A tyrosine on one of the target's helices juts into this binding site, offering a partner both an aromatic ring and a hydroxyl. The target is single-stranded DNA-binding protein from Flavobacteriales, and the binder is a nanobody.

Target sequence: MAGSINKVILVGNLGKDPELLNFENGGSILKFAIATSENYLDKEGFKKEKTEWHNIVFRSPKMIEIGQKYLKKGDKIYVEGKIRSSQWVDNNNQNRYSFEIAADSMTMLGSKHNNFQKNETQDVKDSAKDDLPF

Starting nanobody: EVKLVESGGGLVQPGGSLRLSCAASGSILSFDLMGWYRQTPGKQRDLVADILTNGKSGYGDSVKGRFTISRDNTKNTVYLQMNSLKPEDTAVYYCYGWQWTDSEYWGQGTQVTVSS

Numbering runs sequentially along each chain, not by an antibody scheme. All structures, and all verdicts on binding, come from computation rather than experiment. Each round mutates the baseline, the best nanobody so far, and only an improvement replaces it.

## Round 1: L52M + K56A

In CDR2, L52 and K56 both lie against target Y70 and M108. K56 also hydrogen-bonds to the Y70 backbone and forms a salt bridge with target D75. Is this variant better, worse or the same?

Result: Better, by prediction, and it becomes the baseline. The pose shifts, with M52 meeting target I66 and Y70 and A56 keeping only Y70. Flexible methionine may suit this hydrophobic patch, but neither mutation can be credited alone.

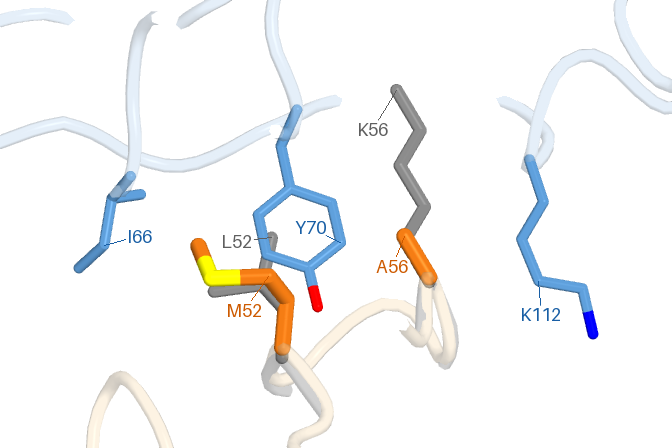
L52M + K56A near target I66, Y70 and K112, with the old binder laid onto the new pose; old side chains are gray, new ones orange and target residues blue. Throughout, dashed lines are the polar contacts of just the one model drawn; the discussion ignores those that don't recur across predictions.

## Round 2: W98Q

W98, in CDR3, rests on target K62, M63 and I66. Can W98Q be regarded as beneficial?

Result: No, it is predicted to be highly detrimental. No reliable pose emerges. Polar glutamine probably cannot replace a ring on this largely nonpolar surface.

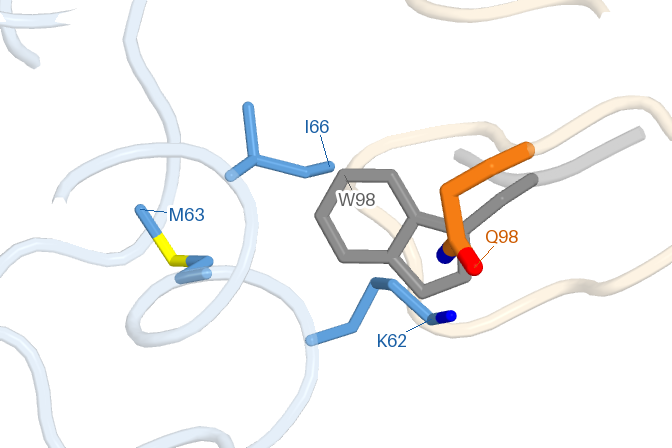
W98Q with target K62, M63 and I66.

## Round 3: G55L + Y96F

G55, in CDR2, has no lasting target contact. Y96, in CDR3, leans on target K62 and hydrogen-bonds to it. Does this pair give the target a stronger partner?

Result: No, a far weaker one is predicted, and its placement is uncertain. Phenylalanine lacks the hydrogen-bonding hydroxyl, while leucine may strain the loop. Either could be responsible.

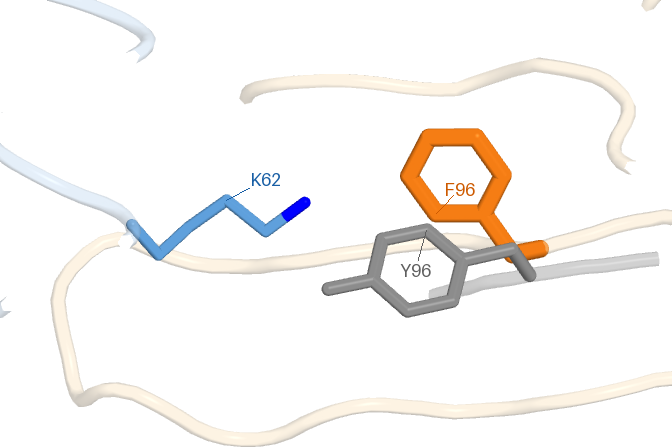
Y96F with target K62.

## Round 4: Y96Q

This time Y96, the partner of target K62, changes alone. Which way does binding move?

Result: Downward: predicted binding deteriorates. Q96 only grazes K62, and binder W98 loses target M63, although W100 gains target I66. A polar group without the ring's reach seems insufficient.

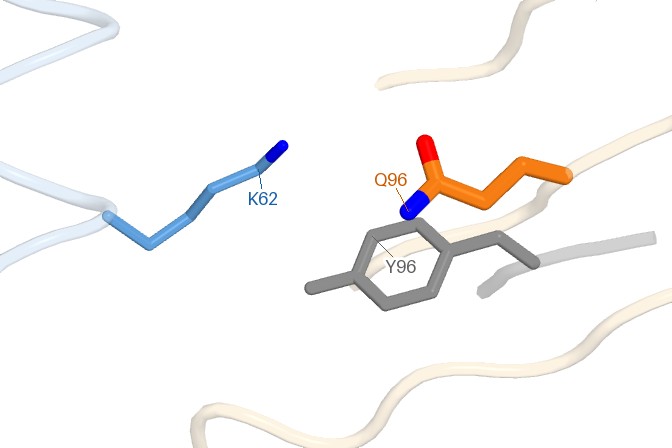
Y96Q with target K62.

## Round 5: G58Y

G58, in CDR2, offers just a backbone hydrogen bond to target Y70. Does G58Y damage binding?

Result: It doesn't; predicted binding improves, and Y58 joins the baseline. The bond survives, the ring settles against target K69 and Y70, and binder W100 gains target I66. Tyrosine probably covers surface that glycine leaves bare.

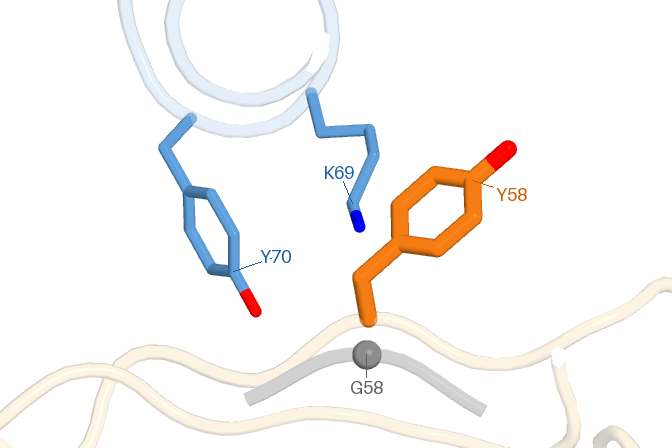
G58Y with target K69 and Y70.

## Round 6: A56V + S57L

A56 sits against target Y70, which its neighbor S57 merely brushes. Would this pair be a step backward?

Result: Yes, predicted binding worsens sharply. Both positions keep those contacts, but the pose moves: binder M52 loses target I66, and Y58 loses its backbone bond to Y70. Binder D102 gains a hydrogen bond to target S60. Added bulk may unseat CDR2, though the two mutations cannot be separated.

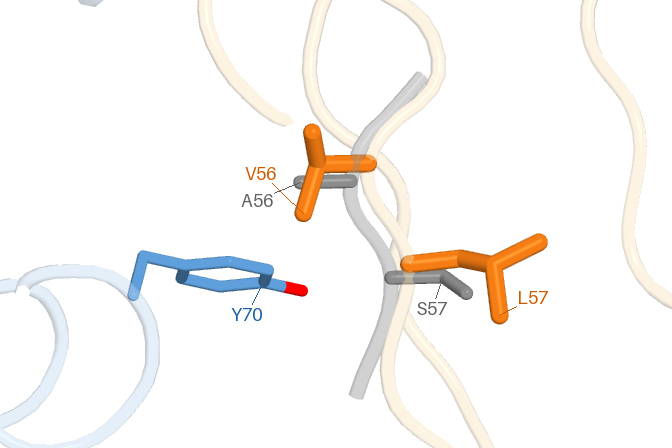
A56V + S57L with target Y70.

## Round 7: G55D

G55 holds no steady contact with the target. Is aspartate here better, worse or the same?

Result: About the same, by prediction. D55 only skims target K112, apparently too loosely for the opposite charges to help.

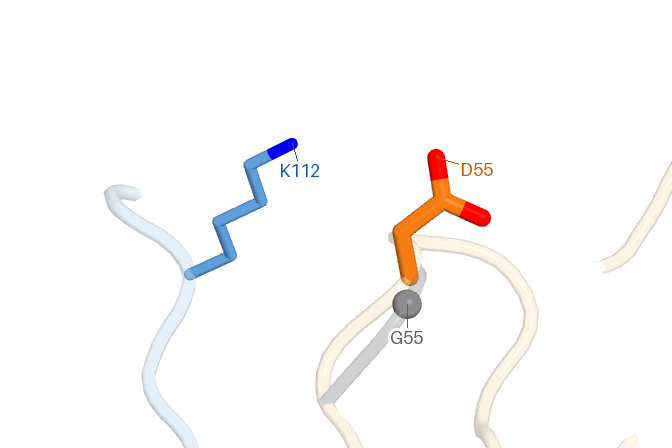
G55D with target K112.

## Round 8: S57M

S57 makes glancing contact with target Y70. Can S57M be regarded as beneficial?

Result: No, it is predicted to be inconsequential. M57 reaches target F116, and binder Y58 meets target N115. These residues lie in a loop that may be too mobile to reward contact.

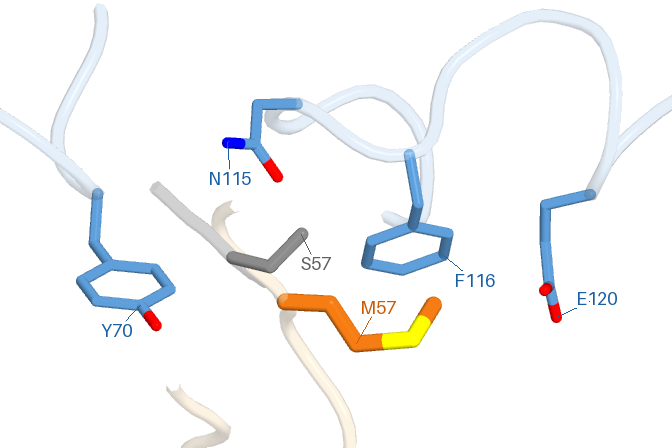
S57M with target Y70, N115, F116 and E120.

## Round 9: N54S

N54, in CDR2, lightly touches target M108. Does N54S make a stronger partner?

Result: No, an equivalent one is predicted. The pose shifts, yet S54 touches M108 just as lightly, suggesting that either small polar residue serves.

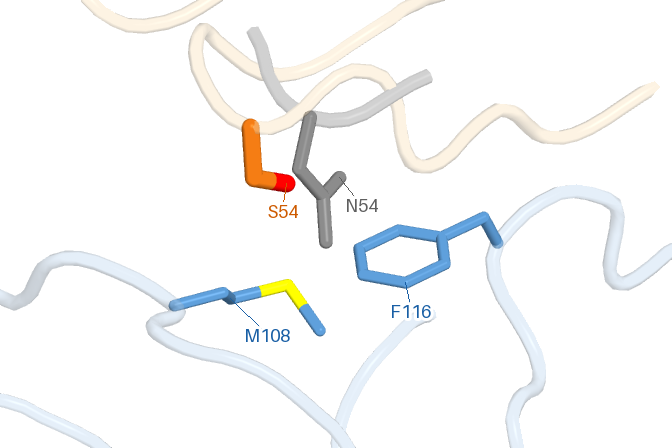
N54S with target M108 and F116.

## Round 10: W98Y

W98 lies along the target helix at K62, M63 and I66. In which direction does W98Y take binding?

Result: Upward: predicted binding improves, and Y98 enters the baseline. It keeps K62 and I66 and releases M63, while binder D102 gains a hydrogen bond to target S60. Given the glutamine result, an aromatic ring seems important, and the smaller one may let CDR3 seat better.

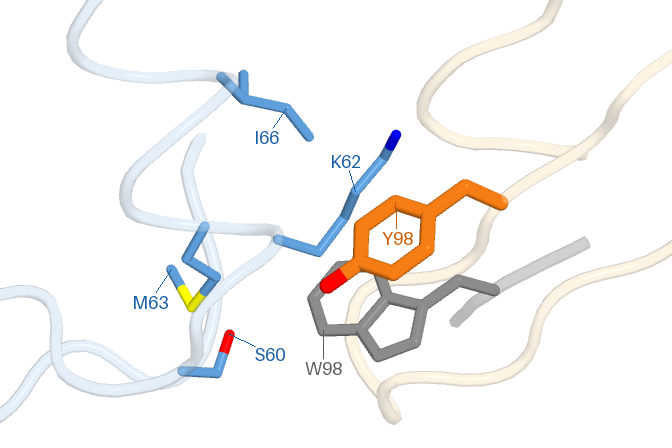
W98Y with target S60, K62, M63 and I66.

## Round 11: Y58S + D102S

Y58 contacts target K69, Y70 and N115, with a backbone bond to Y70. D102, in CDR3, hydrogen-bonds to target S60. Does this pair damage binding?

Result: It does; predicted binding suffers. S58 keeps K69 and Y70 but loses N115, and S102 has no steady partner. Binder D50 stops packing against Y70, and I51 loses its backbone bond there. Removing the ring plausibly loosens CDR2, but D102S may contribute.

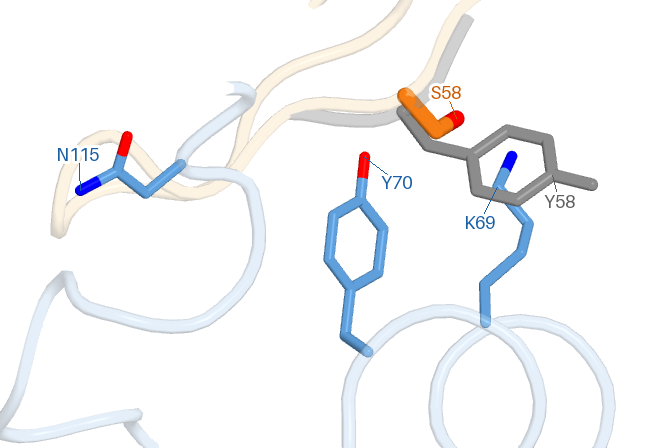
Y58S with target K69, Y70 and N115.

## Round 12: L33M

L33, in CDR1, nestles against target I66 and Y70. Would L33M be a step backward?

Result: No, the prediction is more like standing still. M33 keeps only I66, while binder N54 bonds to the backbone of target G110 and A56 meets target K112. Gains and losses may cancel.

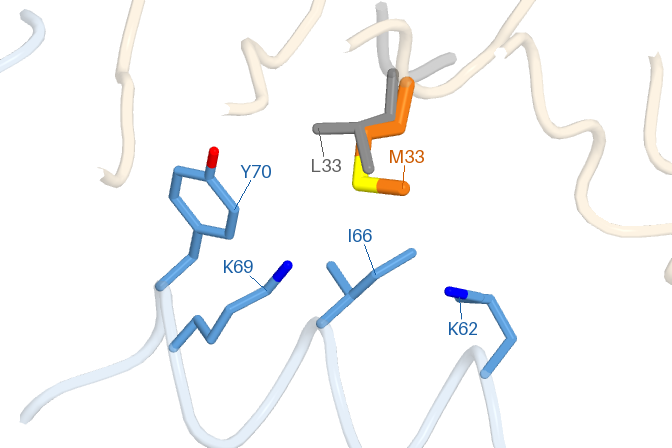
L33M with target K62, I66, K69 and Y70.

## Round 13: G55S + D102G

G55 now grazes target K112, and D102 hydrogen-bonds to target S60. Is this variant better, worse or the same?

Result: About the same in predicted binding. S55 brushes target N114, and G102 makes no lasting contact. The S60 bond therefore looks dispensable, which points toward Y58S as the likelier cause in round 11.

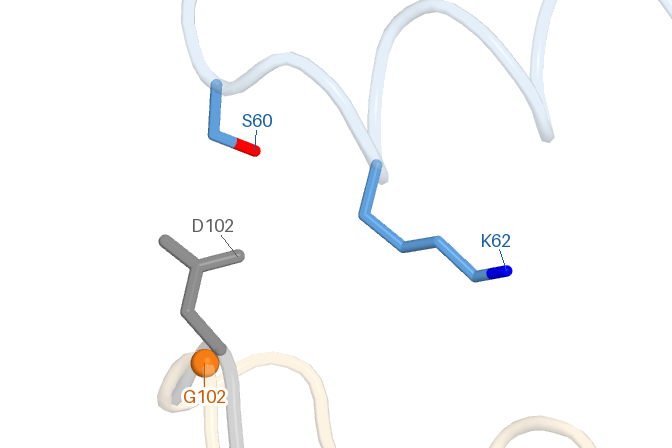
D102G with target S60 and K62.

## Round 14: A56K + Y58G

A56 touches target Y70 and M108, while Y58 covers target K69, Y70 and N115. Can restoring both starting residues be regarded as beneficial?

Result: No, it is predicted to be detrimental. K56 recovers its bond to the Y70 backbone and its salt bridge with target D75. However, G58 keeps only its backbone bond, and binder L33 and I51 lose Y70. The salt bridge apparently cannot make up for the lost packing.

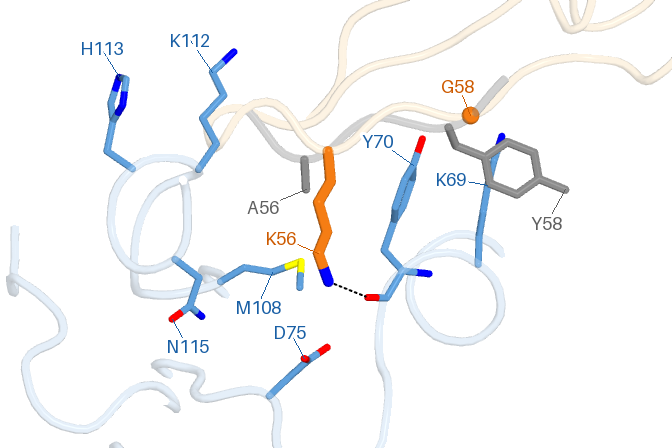
A56K + Y58G with target K69, Y70, D75, M108, K112, H113 and N115.

## Round 15: D50R + Y98W

D50, in CDR2, forms a salt bridge with target K69 and hydrogen-bonds to target Y70, though it sits near like-charged target E65. Y98 rests on target K62 and I66. Does this pair make a stronger partner?

Result: No, a far weaker one is predicted, with no dependable pose. Earlier baselines accommodate W98, so suspicion falls on arginine, which would put a long, positive side chain beside K69. D50R is not tested alone.

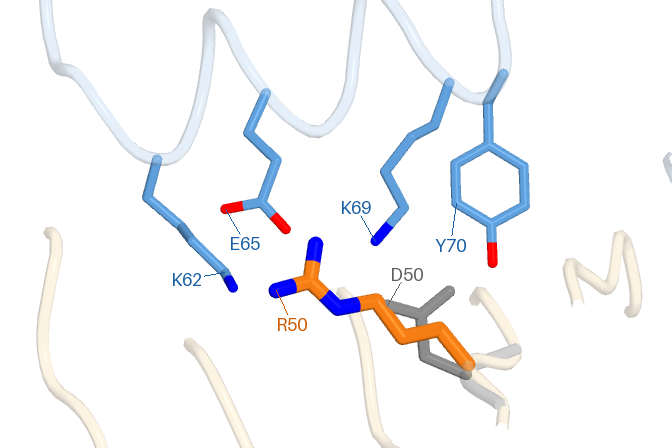
D50R with target K62, E65, K69 and Y70, the variant laid onto the earlier design's pose.

## Round 16: S57V + Y96N

S57 shares a backbone hydrogen bond with target H113, and Y96 both bonds to and leans on target K62. Which way does binding move?

Result: Downward: predicted binding deteriorates. V57 only skims target Y70, and N96 scarcely reaches K62. Binder I51 loses its bond to Y70 and A56 loses target M108. New contacts, binder L47 with target K69 and binder E104 with K62, do not compensate. The loss resembles Y96Q, though valine may share the blame.

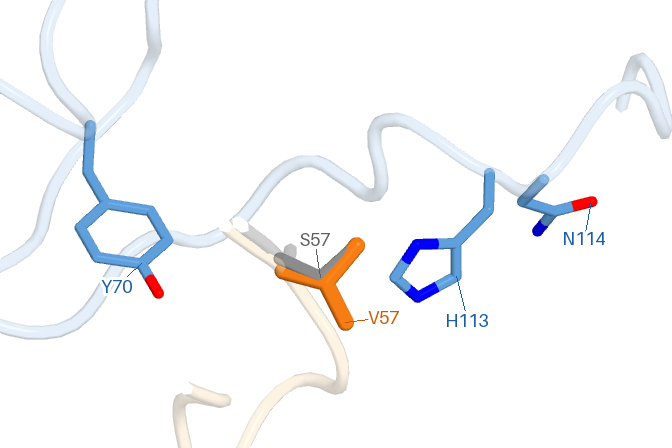
S57V with target Y70, H113 and N114.

## Round 17: G55A

G55 makes only passing contact with target K112. Does G55A damage binding?

Result: It doesn't; predicted binding is stable. A55 has no steady partner, consistent with a peripheral position. Binder I51 loses its bond to target Y70 and A56 loses target M108, so these contacts may matter little by themselves.

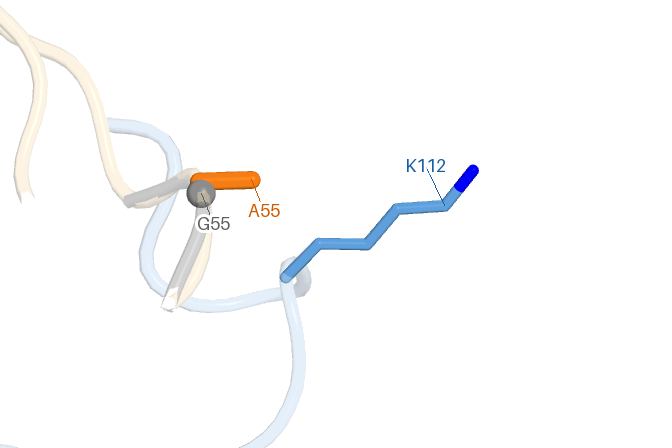
G55A with target K112.

## What this target wants

The best design carries L52M + K56A + G58Y + W98Y. It is predicted to bind far better than the starting nanobody, with moderate confidence in the modelled interface.

Final nanobody: EVKLVESGGGLVQPGGSLRLSCAASGSILSFDLMGWYRQTPGKQRDLVADIMTNGASYYGDSVKGRFTISRDNTKNTVYLQMNSLKPEDTAVYYCYGYQWTDSEYWGQGTQVTVSS

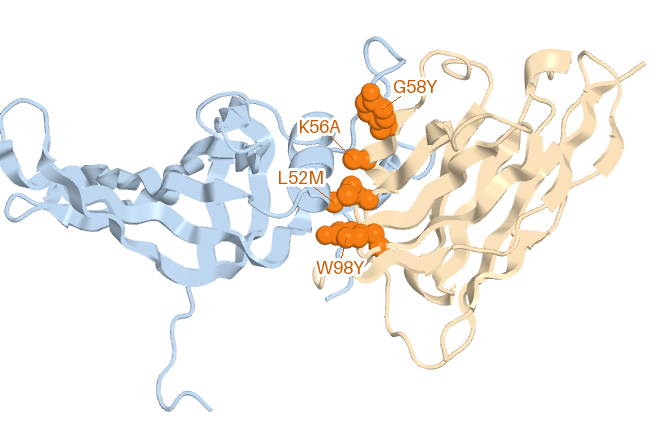
The final complex, with the target pale blue, the binder pale orange and side chains that differ from the start as orange spheres.

The predictions favor a binder that encloses target I66 and Y70. That means hydrophobic side chains at binder positions 33 and 52, tyrosine at 58, and an aspartate at 50 facing target K69. Alanine at 56 appears in every improved design, though it is never tested alone.

In CDR3, they favor tyrosine at 96 against target K62 and an aromatic residue at 98, preferably tyrosine. W100, never mutated, covers target M63, I66, S105 and M106 and hydrogen-bonds to the M106 backbone.

Binder positions 54, 55, 57 and 102 tolerate some changes without predicted gain, and extra contact with the target's K112–F116 loop brings no clear reward. The predictions argue against trading the rings at 58, 96 or 98 for smaller residues and, less certainly, against arginine at 50 or branched side chains at 56 and 57 together.